Client: The chemical problem here is a mixed surface. The target, the methylated-DNA--protein-cysteine methyltransferase from Bacillales, offers a helix bearing two large tryptophans, W155 and W159, with the charged R156 and E158 beside them. Around it lie glycine-containing loops and a stretch with two acids, E42 and E44. A binder has to cover greasy rings and answer charges at once. The binder is a nanobody, and both chains are numbered sequentially from their first residue.
Target sequence: MQPFIFGGPYMTSIHKLDYESPIGVIEIMATNEAILSIFFSEKEKKKNLLQAQTPSVLTECYTQLDEYFKGERQNFSFSYQLKGTDFQQTVWKALIEIPYAETVTYQHIADSIGNEKAIRAVGNANGKNQLSIVFPCHRVIGSNGTLTGYAGGLWRKEWLLQHEKKWCQEREDARG
Starting nanobody: EVQLVESGGGLVQAGGSLRLSCVASGINANLKAVAWYRQPPGNERDWVATIYKSNTYYADSVKGRFTVSRDNAKNTLYLQMNSLEPEDTATYYCWDYDRRIWGQGTLVTVSS

Consultant: One caution first: every structure discussed here is predicted, and the verdicts on binding come from scoring those predicted interfaces, not from any measurement. "The template" means the best-ranked design so far, and each mutant is compared with it.

Client: Take N55R first. N55 sits in CDR2 and makes only marginal contact with the target's E42. What happens with arginine there?

Consultant: Predicted affinity increases, so N55R joins the template. In the model, the R55 side chain hydrogen-bonds to the backbone of the target's E42 and forms a salt bridge with E44, which it also contacts closely. The likely reason is charge: a long, positive side chain suits an acidic stretch better than a short, neutral one.

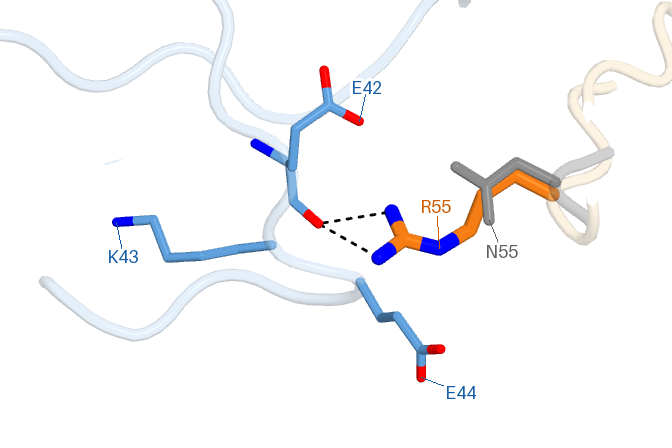
Close-up of N55R, with the old side chain in gray, the new one in orange and the target's E42, K43 and E44 in blue. Dashes in these pictures mark polar contacts in a single prediction; the text goes by what most predictions agree on, which may be fewer bonds.

Client: Next, a double mutant, Y58W+Y97F. Y58, in CDR2, just grazes the target's P22, while Y97, in CDR3, lies against W155 and E158. How does the pair fare?

Consultant: It is less likely to bind, by the model, and the template stays as it is. W58 still only grazes P22, and F97 still rests on W155 and E158. The listed contacts don't explain the drop, and with two mutations together neither can be blamed alone.

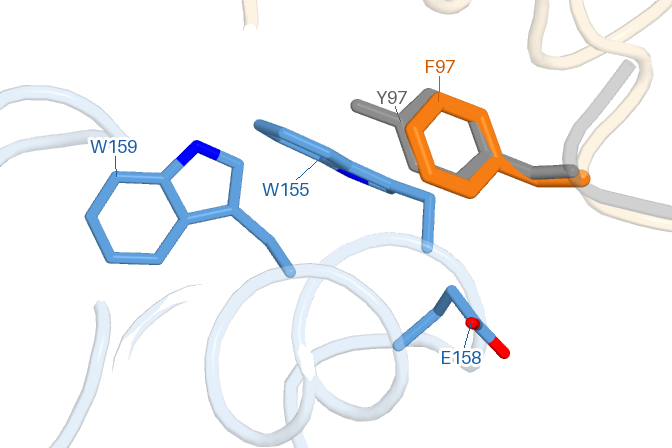
Close-up of Y97F beside the target's W155, E158 and W159.

Client: What about Y97S by itself, replacing that same CDR3 tyrosine on W155 and E158 with a much smaller residue?

Consultant: Predicted affinity is lower, so the template is kept. S97 touches the target's L154 and W155 but no longer E158. The whole modelled pose also shifts: the binder's W47 and Y52 pick up new contacts, while its D46 loses a salt bridge with the target's K166. A plausible reason is size, since serine has no ring to spread over W155.

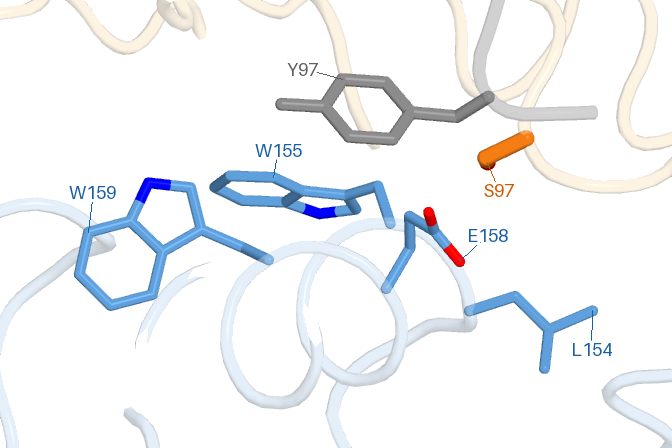
Close-up of Y97S with the target's L154, W155, E158 and W159.

Client: Now R100P, also in CDR3. R100 hydrogen-bonds to the backbone of the target's G145 and forms a salt bridge with E158. Does proline serve there?

Consultant: Predicted affinity decreases sharply, and the template stands. P100 has no steady contact with the target, and the binder's R55 loses its salt bridge with E44 as well. Proline is short and uncharged, so it probably cannot reach what the arginine reached in this pose.

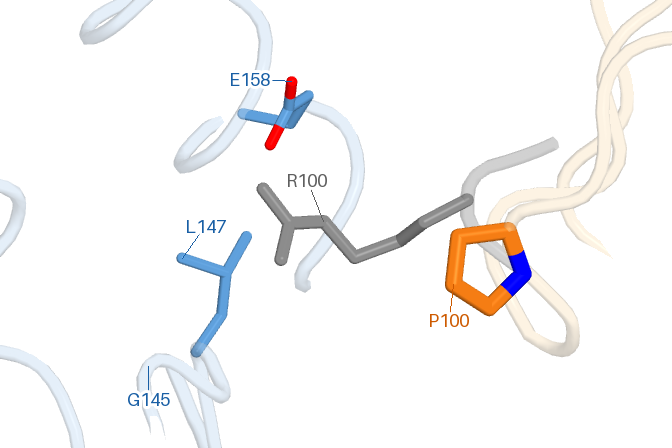
Close-up of R100P with the target's G145, L147 and E158.

Client: Back to CDR2 for Y57H. Y57 covers the target's I23, G24 and W155. Histidine is also a ring, but a smaller one.

Consultant: The swap is computed to be strongly unfavorable, and the template doesn't change. H57 keeps its contact with W155 but gives up I23 and G24. The smaller, more polar ring probably covers less of this greasy patch.

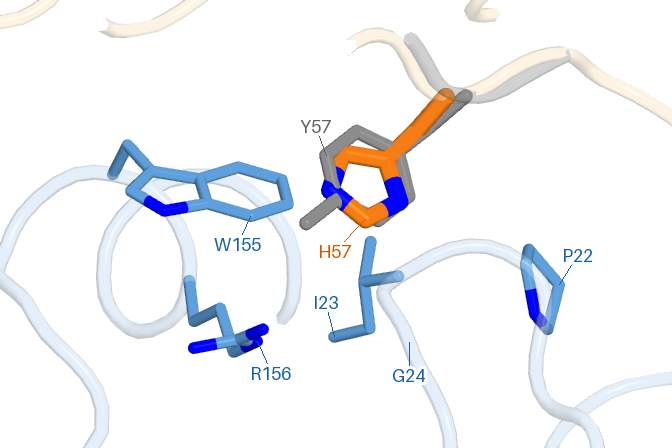
Close-up of Y57H with the target's P22, I23, G24, W155 and R156.

Client: Then Y52L+Y57L, two CDR2 tyrosines changed together. Y52 lies on W155; Y57 spans I23, G24 and W155. Can leucines do the same job?

Consultant: This mutant is far less likely to bind, by the model, so the template remains. The prediction doesn't place the binder with confidence, so no new contacts can be read from it. Losing two aromatic rings next to W155 is a reasonable suspect, though the pair can't show how much each position matters.

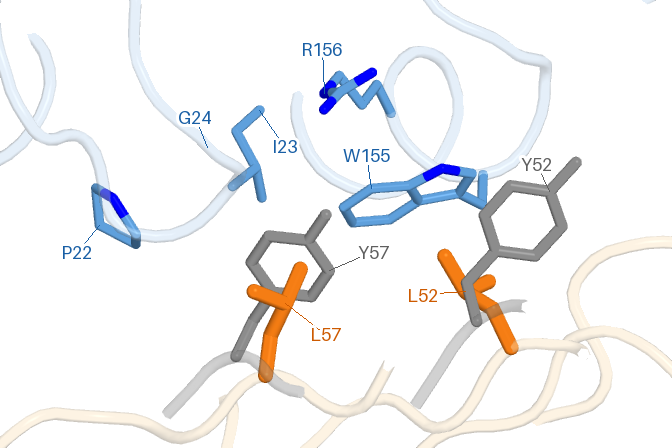
Close-up of Y52L and Y57L with the target's P22, I23, G24, W155 and R156.

Client: Position 97 again, this time Y97W. The tyrosine there touches W155 and E158, and tryptophan would offer a larger ring.

Consultant: The change is predicted to impair binding, and the template holds. W97 keeps both contacts and adds the target's W159, yet the binder's A33 loses W155 and its E44 loses the target's Q169. Perhaps the extra bulk disturbs its neighbors, so that one more contact doesn't pay for itself.

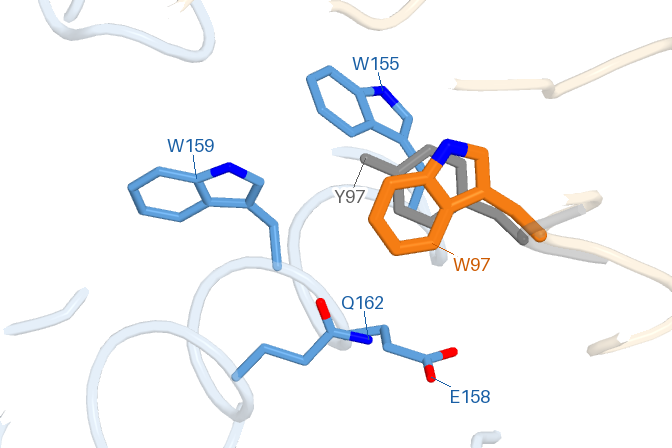
Close-up of Y97W with the target's W155, E158, W159 and Q162.

Client: Y52F is subtler. It only removes the hydroxyl from the CDR2 tyrosine that rests on W155.

Consultant: Predicted affinity is essentially unchanged, which is no reason to replace the template. F52 rests on W155 just as Y52 did. In this pose, the aromatic ring seems to matter more than the hydroxyl.

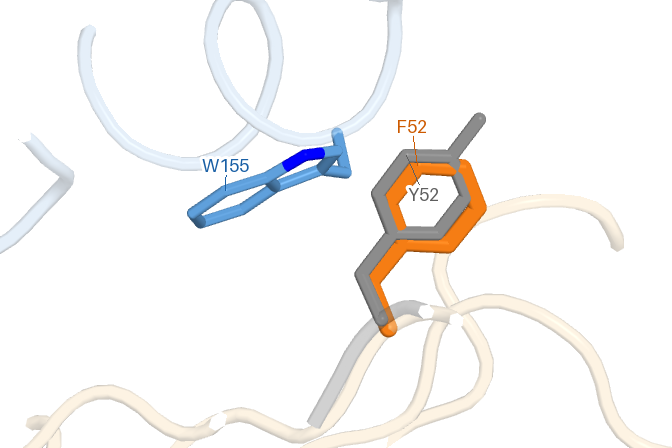
Close-up of Y52F with the target's W155.

Client: Another pair: Y58A+R100Y. Y58 just brushes P22, and R100 has its hydrogen bond to the backbone of G145 and its salt bridge with E158.

Consultant: Predicted affinity is much lower, and the template is retained. No confident placement emerges, so the new contacts are unknown. Tyrosine cannot replace arginine's positive charge, which may contribute, but the alanine at 58 changed at the same time and the two effects can't be separated.

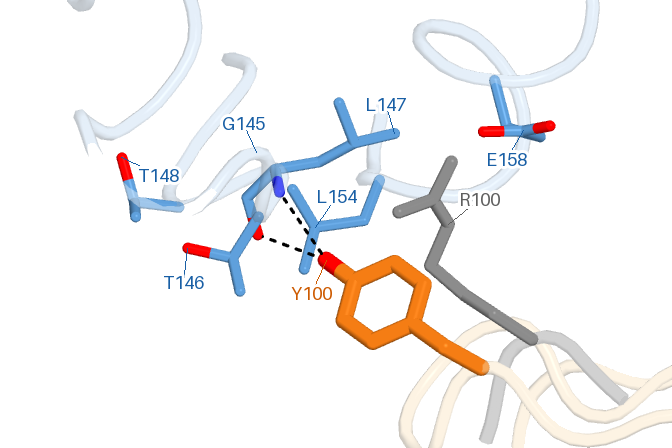
Close-up of R100Y with the target's G145, T146, L147, T148, L154 and E158.

Client: Y97R puts a positive charge where the CDR3 tyrosine meets W155 and E158. With an acid so close, does it help?

Consultant: It is predicted to impair binding severely, so the template carries on. The modelled interface isn't confident enough to say what R97 touches. One inference is that a charged, non-aromatic chain is a poor substitute for a ring against W155, even with E158 nearby.

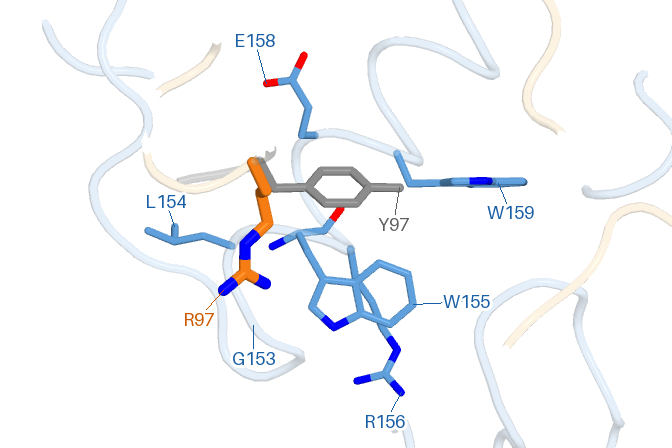
Close-up of Y97R, laid onto the earlier design's pose, with the target's G153, L154, W155, R156, E158 and W159.

Client: Y52I, then. It swaps the ring on W155 for a branched aliphatic side chain.

Consultant: The model puts this mutant below the template in predicted affinity, and the template stays. I52 still touches W155, but the binder's A33 no longer does. Isoleucine is greasy but has no flat ring, which may make it a weaker partner for a tryptophan.

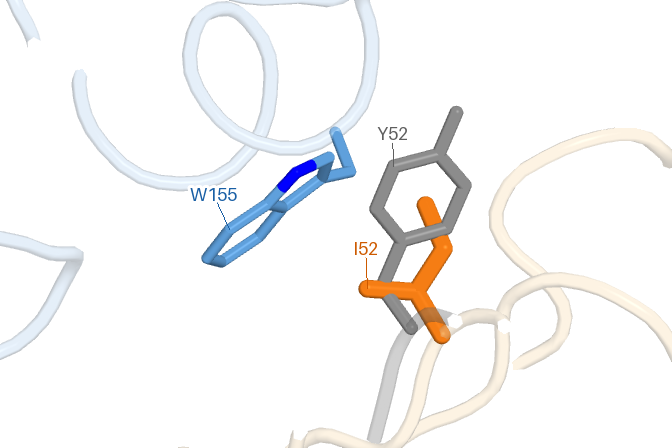
Close-up of Y52I with the target's W155.

Client: The next mutant is T50M+Y57F, again in CDR2. T50 touches W155, and Y57 covers I23, G24 and W155.

Consultant: The combination is computed to be highly unfavorable, and the template is unchanged. M50 still meets W155, and F57 keeps all three of its neighbors. Elsewhere, R55 trades its salt bridge with E44 for a hydrogen bond to the backbone of K43. That lost charge pairing may contribute, but the contacts don't fully explain so large a drop, nor do they say which mutation drives it.

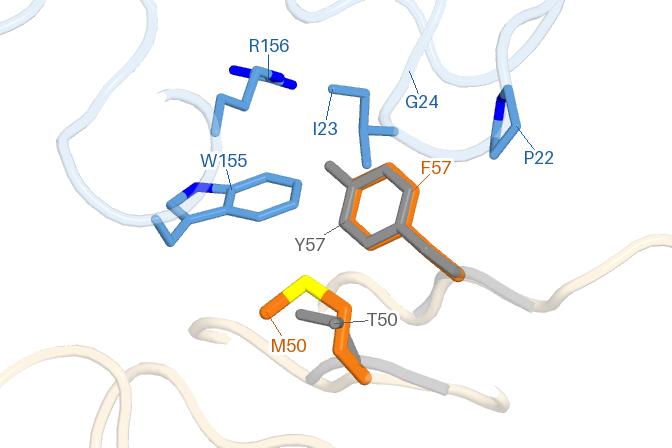
Close-up of T50M and Y57F with the target's P22, I23, G24, W155 and R156.

Client: What does Y57W do, going larger at the position that touches I23, G24 and W155?

Consultant: Predicted affinity falls by a wide margin, so the template keeps its tyrosine. W57 holds on to I23 and W155 but loses G24. The larger ring system probably fits this spot less well.

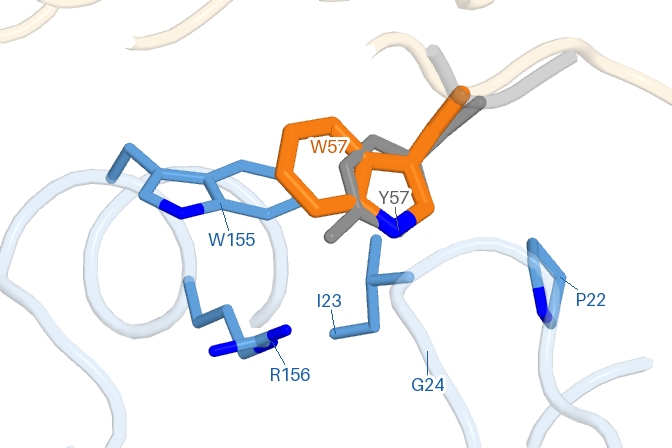
Close-up of Y57W with the target's P22, I23, G24, W155 and R156.

Client: And T50W? It places a big aromatic where a small threonine touches W155.

Consultant: By the model, this mutant is much less likely to bind, and the template is kept. There is no reliable pose from which to read contacts. Size is the likeliest issue: tryptophan is far bulkier than threonine, and the space there may not accommodate it.

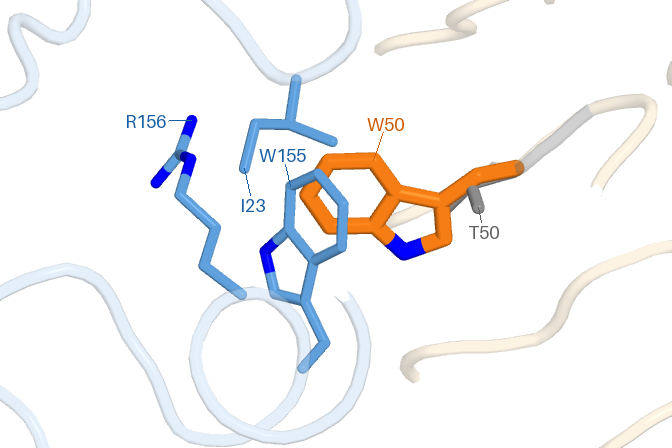
Close-up of T50W, laid onto the earlier design's pose, with the target's I23, W155 and R156.

Client: Moving to CDR1, A33Q. The alanine is small and touches W155. What does a longer, polar side chain do?

Consultant: It is predicted to improve binding, and A33Q enters the template alongside N55R. The Q33 side chain hydrogen-bonds to the backbone of the target's L154 and also rests against that residue. The pose shifts too: W47 now reaches W155, and Y52 gains E42 and G152, while D46 loses its salt bridge with K166. Glutamine's polar end can make a hydrogen bond that alanine cannot, though the shift probably accounts for part of the gain.

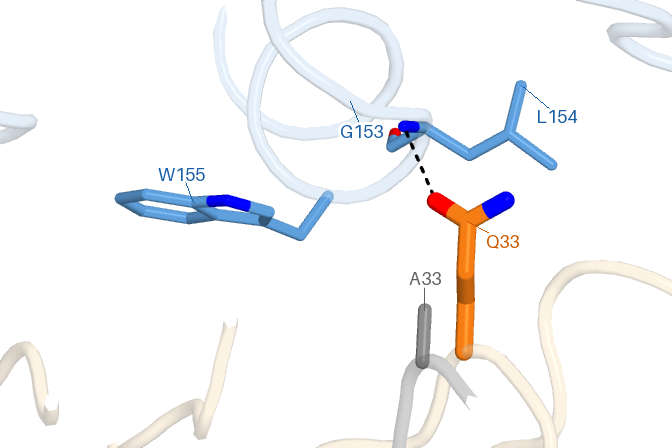
Close-up of A33Q, with the old binder laid onto the new pose, and the target's G153, L154 and W155.

Client: From that template, consider Y58F+R100M. Y58 still only grazes P22, and in the shifted pose R100 rests on T146.

Consultant: Predicted affinity is higher, so both mutations join the template. F58 makes the same slight contact with P22, while M100 now touches G145 as well as T146. Methionine's uncharged, flexible chain may suit this loop in the new pose, but the two changes were not tested apart, so the credit stays shared.

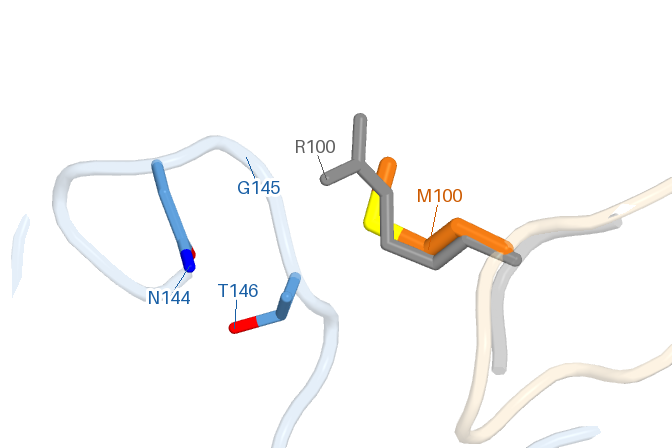
Close-up of R100M with the target's N144, G145 and T146.

Client: Now Y52H+Y97S on the updated template. Y52 touches E42, G152, G153 and W155, and hydrogen-bonds to the backbones of A151 and G153. Y97 covers L154, W155 and E158.

Consultant: The pair is predicted to impair binding greatly, and the template stands. The model finds no confident pose, so the replacement contacts are unknown. Both mutations give up a large tyrosine near W155, which probably hurts, but their shares can't be divided.

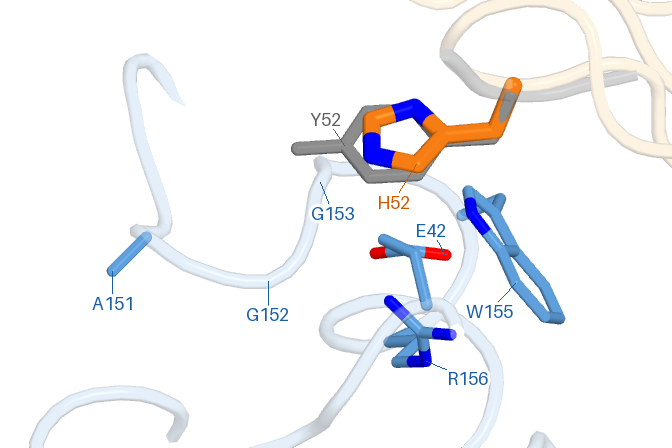
Close-up of Y52H with the target's E42, A151, G152, G153, W155 and R156.

Client: Which design ends up on top, then?

Consultant: The template with N55R, A33Q, Y58F and R100M. Its predicted affinity is far higher than the starting nanobody's, and its modelled interface is confident. Whether it binds in reality remains unknown.
Final nanobody: EVQLVESGGGLVQAGGSLRLSCVASGINANLKQVAWYRQPPGNERDWVATIYKSRTYFADSVKGRFTVSRDNAKNTLYLQMNSLEPEDTATYYCWDYDRMIWGQGTLVTVSS

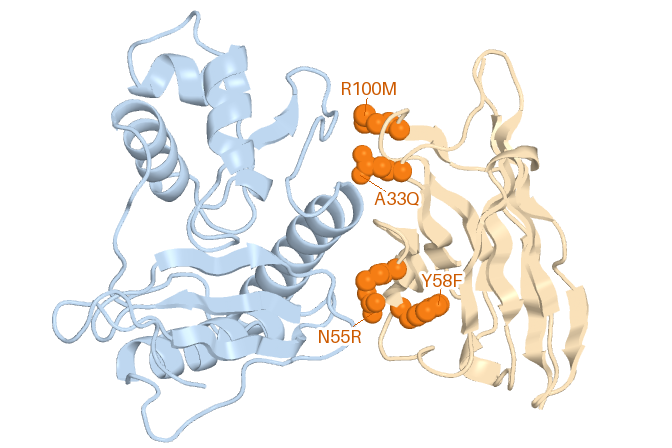
The whole final complex, with the target in pale blue, the binder in pale orange and the side chains that differ from the start as orange spheres.

Client: What does this target want from a binder?

Consultant: Above all, the predictions favor covering W155 with well-sized aromatics. Position 57 wants tyrosine: histidine and tryptophan each cost a great deal alone, and leucine and phenylalanine appeared only in losing pairs. Position 97 also favors tyrosine, since serine, tryptophan and arginine all did worse alone. Position 52 wants an aromatic ring; phenylalanine matched tyrosine in the earlier pose, while isoleucine fell short. The framework's W47, never varied, covers W155 and W159 in the final model.

Around that core, polarity and charge need matching. Position 55 favors a long, positive side chain facing E42 and E44. Position 33 favors glutamine, which can hydrogen-bond to the backbone of L154. Position 50 is best left as a small threonine: tryptophan did badly alone, and methionine only in a pair.

Position 100 depends on the pose. Methionine did well beside G145 and T146, though only together with Y58F, whereas proline lost contact altogether. Position 58 was never changed alone, so its preference stays open.

The things to avoid are oversized rings at 50, 57 and 97, a positive charge at 97, and the assumption that more contacts mean a better predicted binder. Y97W gained a neighbor and still ranked lower.